Side-chain edits in a nanobody against a Bacillales aconitate hydratase

Target, aconitate hydratase (possibly a single domain): MIALKDRQLVYEFLILDVAIRSLQHDIEHIQKLKFSSLYEQHLGAILNHLQRDITWRKKQLAGSKIRLIKWVKVNGNFSNAILATAGEDVSIRFSTHALKQNSQILIEKRMVPIE

Starting nanobody: EVQLLESGGGEVQPGGSLRLSCAASGFTFSDSLMSWYRQAPGKQREWVSTIDVWLFTSYAESVKGRFTISRDNAKNTLYLQMSSLRAEDTAVYYCAKQEEFEPRGREGELNIIYWGQGTLVTVKP

The target site spans strands (including Phe78 and Val90 to Ser95), helices (including Arg7, Tyr11 and Asn102) and loops (including Met1, Glu88 and Asp89). Numbering is sequential along each chain and follows no antibody scheme. All structures and outcomes here are computed, and none has been tested experimentally. Each candidate is compared with the baseline, the best design so far. At first this is the starting nanobody, which has no reliable placement on the target.

1. What follows from changing tryptophan 54 to tyrosine in the binder's CDR2? Prediction: Computed binding goes down. The ring becomes smaller and gains a hydroxyl, but neither design is placed reliably enough for contacts to explain the result.

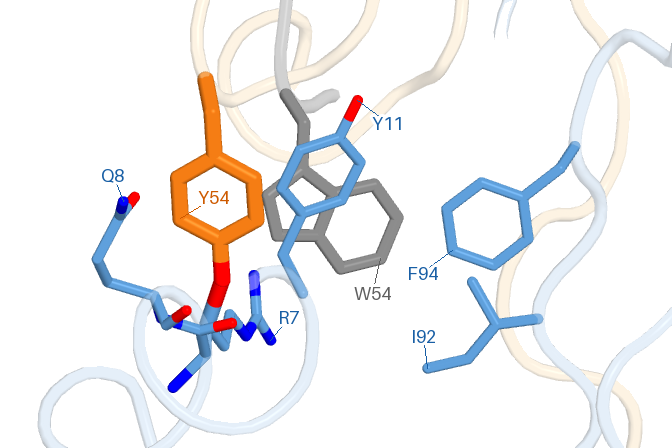
Tryptophan 54 to tyrosine, with the old side chain gray, the new one orange, and target residues including Arg7, Tyr11 and Phe94 blue. These views use one predicted model apiece and draw its polar contacts as dashes; a bond that most other predictions lack is treated as absent in the text.

2. How does glutamate 100 to aspartate in CDR3 fare? Prediction: It is expected to hurt. The negative charge stays on a shorter side chain, and the binder's position remains uncertain.

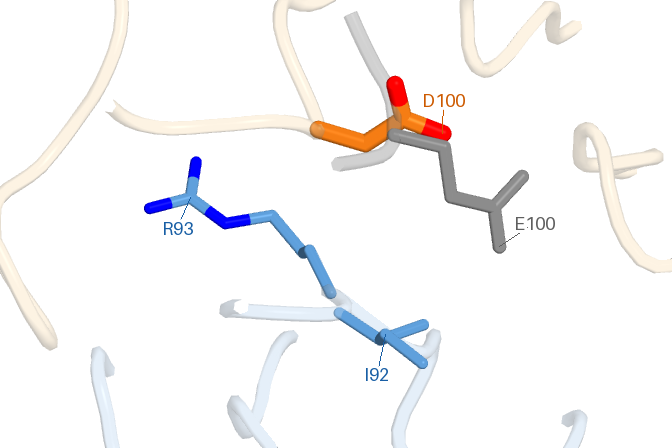
Glutamate 100 to aspartate, beside target Ile92 and Arg93.

3. What about tryptophan 54 to methionine? Prediction: This candidate is inferior by the score. A flexible hydrophobic chain replaces a rigid ring, with no dependable contacts to compare.

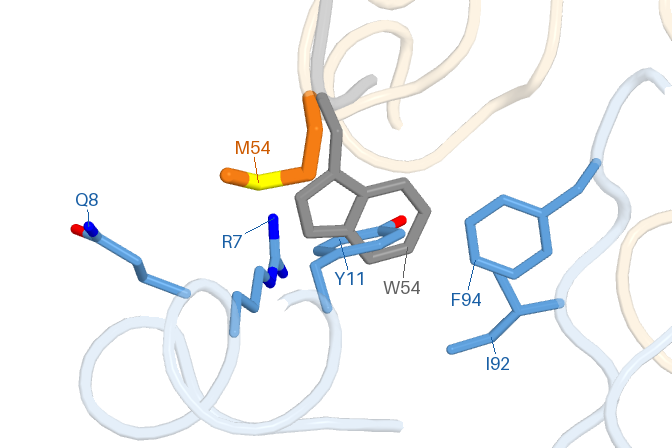
Tryptophan 54 to methionine, near target Arg7, Tyr11 and Phe94.

4. What does phenylalanine 101 to asparagine do in CDR3? Prediction: It is expected to reduce affinity. Hydrophobic surface is lost, but the unsettled placement leaves the cause open.

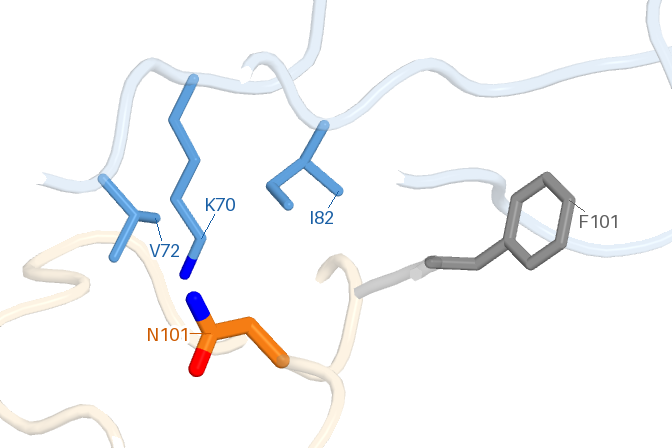
Phenylalanine 101 to asparagine, with the old binder laid onto the new pose near target Lys70, Val72 and Ile82.

5. What is the effect of leucine 33 to tryptophan in CDR1? Prediction: The candidate is predicted to bind more weakly. The side chain is much bulkier, though the complex is too uncertain to establish crowding.

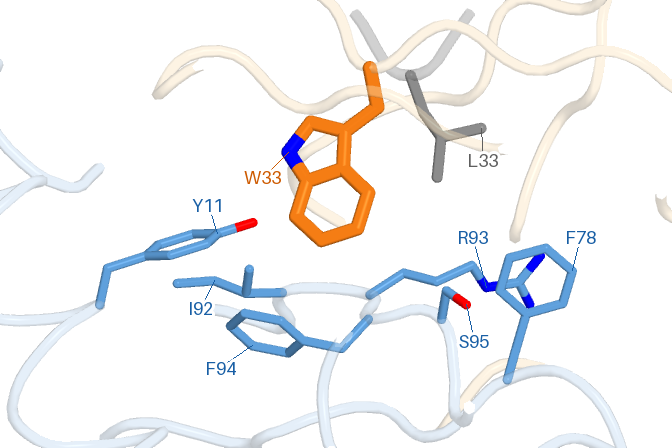
Leucine 33 to tryptophan, near target Phe78, Arg93 and Phe94.

6. How does phenylalanine 101 to leucine compare with the baseline? Prediction: Computed binding falls. The position stays hydrophobic without its ring, and no trustworthy interface emerges to explain the drop.

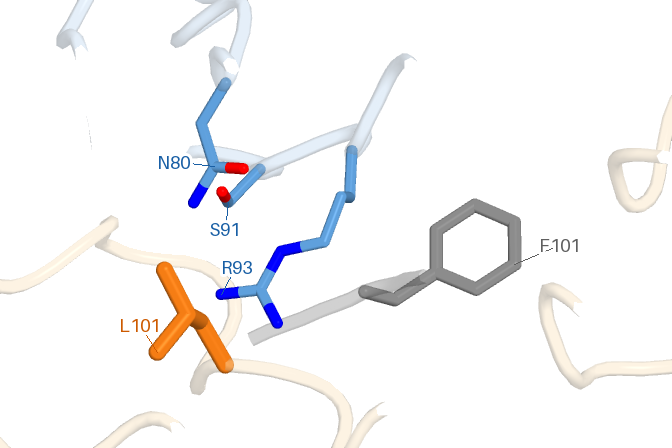
Phenylalanine 101 to leucine, with the old binder laid onto the new pose near target Asn80, Ser91 and Arg93.

7. What happens with tryptophan 54 to asparagine? Prediction: The edit is expected to hurt. Contacts remain unclear, but aromatic, aliphatic and polar replacements all trail tryptophan, suggesting that its broad ring matters.

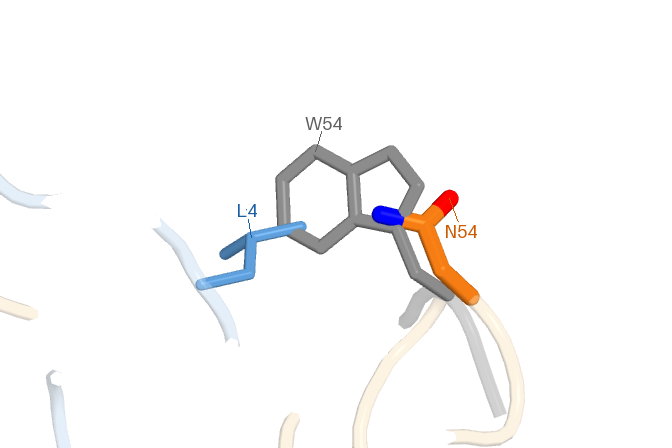
Tryptophan 54 to asparagine, with the old binder laid onto the new pose near target Leu4.

8. What if glutamate 102 to aspartate accompanies arginine 104 to asparagine in CDR3? Prediction: The pair is inferior by the score. One edit shortens an acid and the other removes a positive charge. Their effects cannot be separated, and the binder still lacks a settled position.

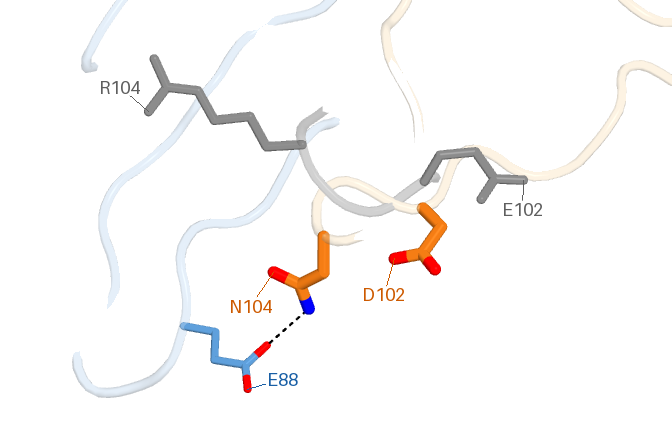
Glutamate 102 to aspartate and arginine 104 to asparagine, with the old binder laid onto the new pose near target Glu88.

9. What comes of glutamate 100 to glutamine? Prediction: Computed binding goes up sharply, and this candidate becomes the baseline. The binder now has a well-defined placement, in which its Gln100 pairs backbone to backbone with target Arg93 and also hydrogen-bonds to that backbone through its side chain. An amide can donate a hydrogen bond where a carboxylate cannot, which may explain why glutamine outdoes both glutamate and aspartate.

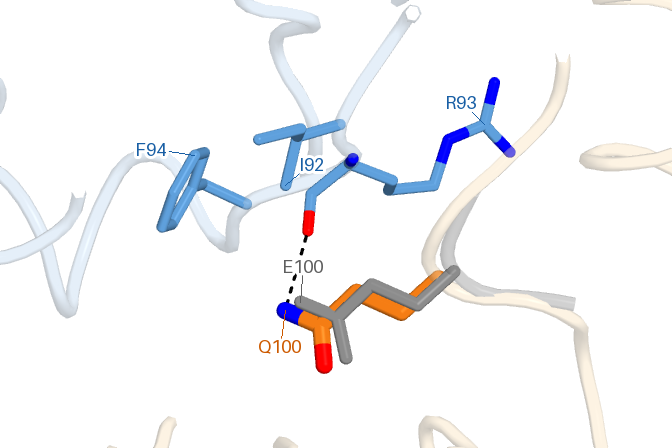
Glutamate 100 to glutamine, beside target Ile92, Arg93 and Phe94.

10. With Gln100 in the binder, how does phenylalanine 101 to leucine fare? Prediction: It is expected to reduce affinity. Phenylalanine rests against target Met1, Arg7 and Ile92, whereas leucine trades Arg7 for Val90. Binder Leu33 also loses contact with target Arg93, so leucine may fit less well into the surrounding interface.

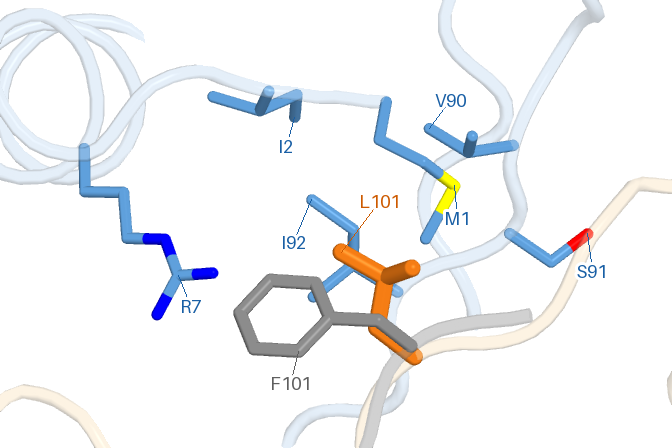
Phenylalanine 101 to leucine, among target Met1, Arg7, Val90 and Ile92.

11. And phenylalanine 101 to valine? Prediction: Computed binding is about level, and the baseline stays. Valine touches only target Ile92. Elsewhere, binder Asp31 loses its salt bridge to target Arg7, and binder Leu33 and Phe56 part from target Arg93 and Asn102, respectively. These contacts do not explain why valine is tolerated better than leucine.

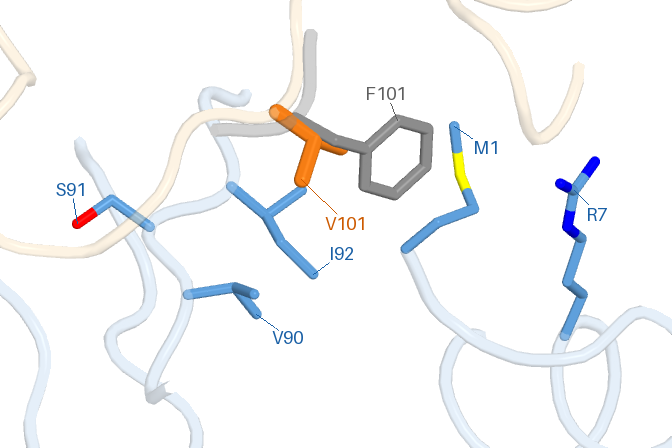
Phenylalanine 101 to valine, among target Met1, Arg7 and Ile92.

12. What does tryptophan 54 to tyrosine do on this baseline? Prediction: The candidate is predicted to bind more weakly. Tryptophan lies against target Tyr11, Ile92 and Phe94. Tyrosine gains contact with Arg7 and Gln8 and a hydrogen bond to the Arg7 backbone, but leaves Ile92, while binder Leu33 leaves target Arg93. The larger ring's hydrophobic reach seems worth more than the new contacts.

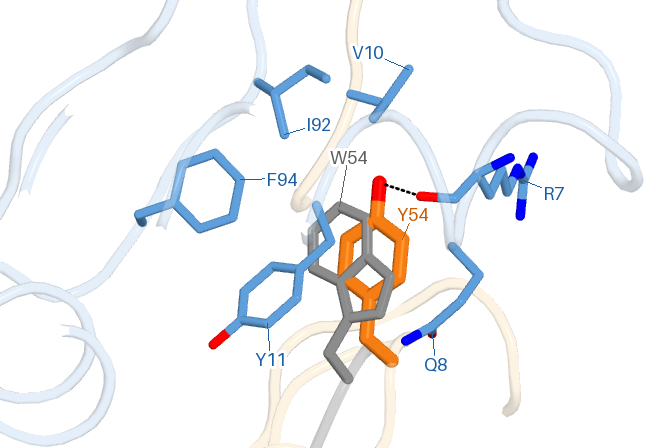
Tryptophan 54 to tyrosine, among target Arg7, Gln8, Tyr11, Ile92 and Phe94.

13. What follows from glutamate 102 to valine? Prediction: It is expected to enhance affinity, and it joins the baseline. Both residues pair through their backbones with target Ser91, so the contacts alone give no reason. Valine's preference for extended strands may steady that pairing, and removing a negative charge may suit a site containing Glu88 and Asp89.

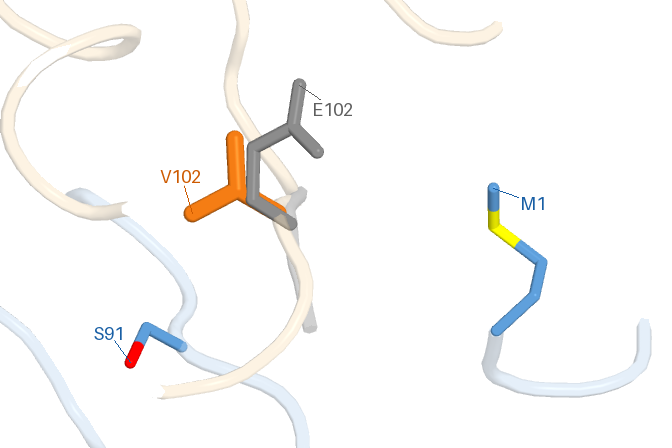
Glutamate 102 to valine, near target Met1 and Ser91.

14. How does aspartate 31 to tyrosine in CDR1 compare? Prediction: Computed binding goes down. Aspartate forms a salt bridge with target Arg7, which the neutral tyrosine only grazes. Losing the charge pair is a plausible cause, although candidate 11 loses the same bridge without evident cost.

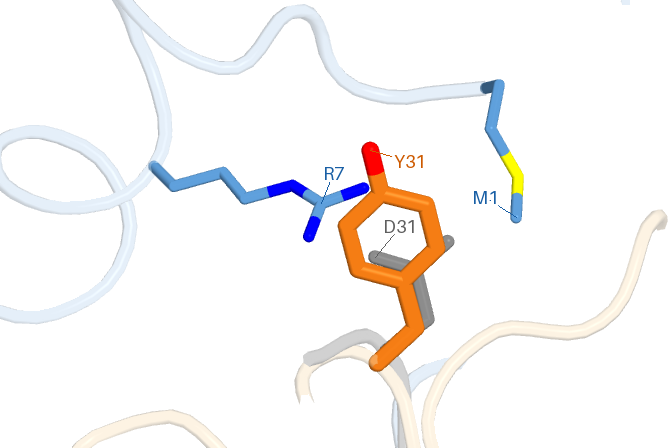
Aspartate 31 to tyrosine, near target Met1 and Arg7.

15. What if CDR3 takes both phenylalanine 101 to arginine and leucine 110 to asparagine? Prediction: The candidate is far inferior by the score. Phenylalanine here contacts target Arg7, Val90 and Ile92, and arginine keeps only Val90. Leucine lies against target Arg93 and hydrogen-bonds to it through its own backbone, while asparagine merely brushes Val74 and Asn75. Despite some new contacts elsewhere, binder Asp31 and Trp54 lose their polar links to target Arg7, and binder Arg104 loses its backbone pairing with target Asp89. Making both hydrophobic positions polar probably disturbs the loop, though neither edit can be blamed alone.

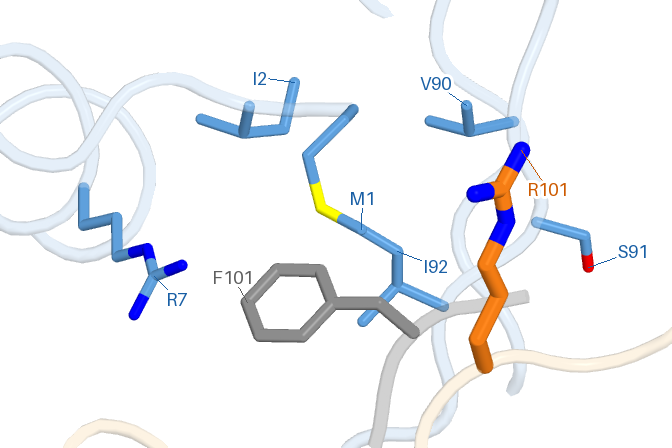
Phenylalanine 101 to arginine, among target Met1, Arg7, Val90 and Ile92.

16. What is the effect of tyrosine 59 to alanine in CDR2? Prediction: Computed binding hardly moves, and the edit is not kept. Tyrosine only skims target Gln101, and alanine makes no lasting contact, so this position appears peripheral. Binder Pro103 gains contact with target Met1, with no net benefit.

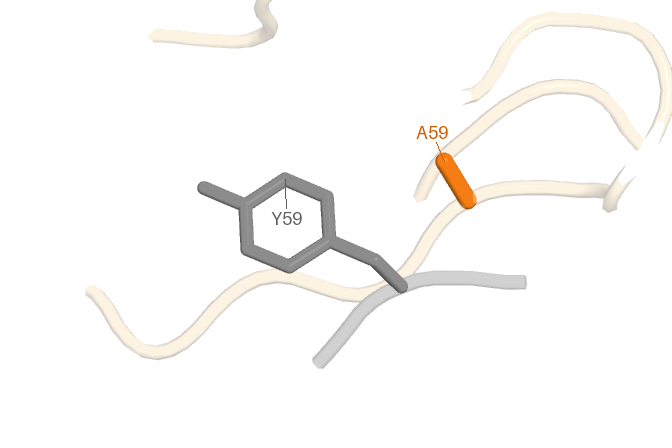
Tyrosine 59 to alanine, with no target residue close enough to draw.

17. What about phenylalanine 56 to histidine, also in CDR2? Prediction: Expected affinity is about the same, so the baseline stands. Phenylalanine touches target Tyr11, Ile15, Phe94, Ala98 and Asn102. Histidine keeps only Tyr11 but adds a hydrogen bond to it, while binder Phe101 leaves target Val90. The polar bond may offset the lost packing.

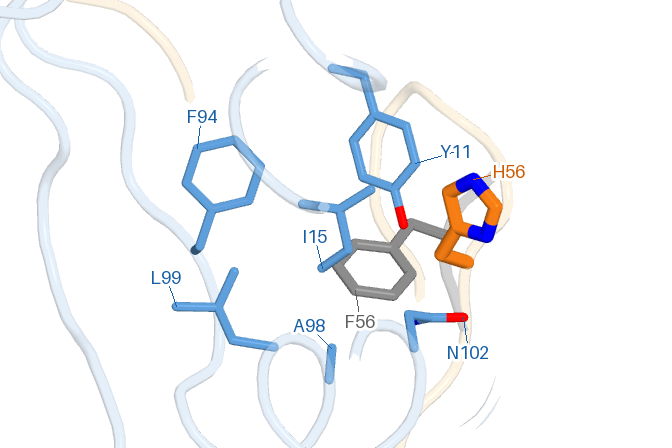
Phenylalanine 56 to histidine, among target Tyr11, Ile15, Phe94 and Asn102.

18. How do tryptophan 54 to glutamate and valine 102 to asparagine fare together? Prediction: Computed binding drops steeply. In the baseline, tryptophan covers target Arg7, Tyr11, Ile92 and Phe94 and hydrogen-bonds to the Arg7 backbone, while valine pairs with target Ser91. The edited binder can no longer be placed reliably. A charge facing a hydrophobic patch and a poorer strand former could each contribute.

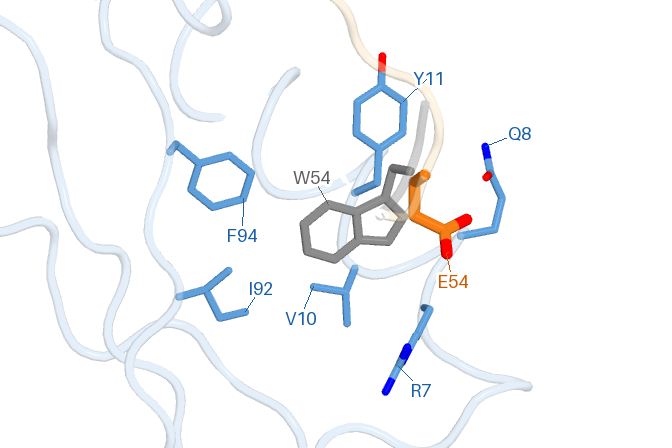
Tryptophan 54 to glutamate, with the variant laid onto the earlier pose near target Tyr11, Ile92 and Phe94.

19. What comes of phenylalanine 56 to asparagine in CDR2 with glycine 105 to arginine in CDR3? Prediction: The candidate is predicted to bind more tightly, and both edits are kept. Asparagine gives up most of the ring's packing but stays against target Tyr11 and hydrogen-bonds to Tyr11 and Asn102. Arginine forms a salt bridge with target Glu88, where glycine has no stable contact. Binder Pro103, Glu107 and Leu110 also gain contacts with target Met1, Asn80 and Ser91, respectively. Either edit, or both, could supply the gain.

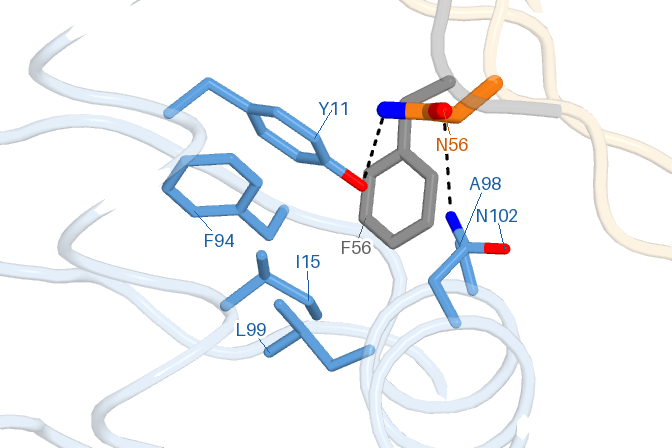
Phenylalanine 56 to asparagine, among target Tyr11, Phe94, Ala98 and Asn102.

Candidate 19 is the best overall and is far superior to the start by the score. It carries phenylalanine 56 to asparagine, glutamate 100 to glutamine, glutamate 102 to valine and glycine 105 to arginine.

Final nanobody: EVQLLESGGGEVQPGGSLRLSCAASGFTFSDSLMSWYRQAPGKQREWVSTIDVWLNTSYAESVKGRFTISRDNAKNTLYLQMSSLRAEDTAVYYCAKQEQFVPRRREGELNIIYWGQGTLVTVKP

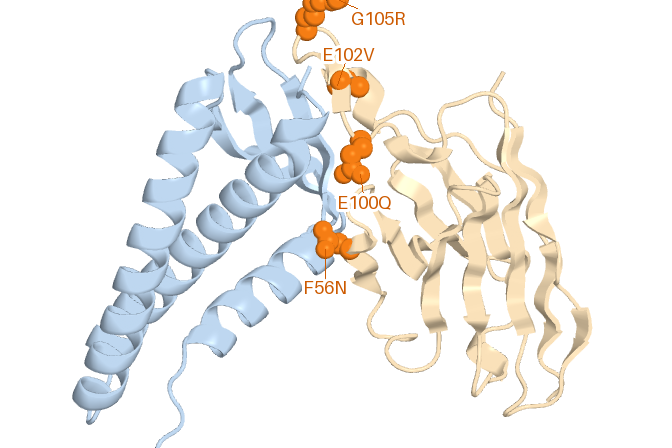
The final complex, with the target pale blue, the binder pale orange and the side chains that differ from the start as orange spheres.

Against this target, the predictions favor a CDR3 that runs along a target strand, pairing the backbones of binder Gln100, Val102 and Arg104 with target Arg93, Ser91 and Asp89. Glutamine's neutral amide at 100 brings the largest gain, and valine is preferred to glutamate at 102. Around this pairing, they favor a broad aromatic ring, binder Trp54, on target Tyr11, Ile92 and Phe94, with hydrophobic binder Phe101 and Leu110 against target Ile92 and Arg93. Valine is tolerated at 101, though leucine is expected to hurt.

Among polar contacts, the predictions favor an acid at binder position 31 facing target Arg7. They also favor, as a pair, a small amide at 56 reaching target Tyr11 and Asn102 and a positive charge at 105 facing target Glu88. Binder position 59 appears to matter little. The choices to avoid are acids at 100, replacing Trp54, and making 101 and 110 polar together.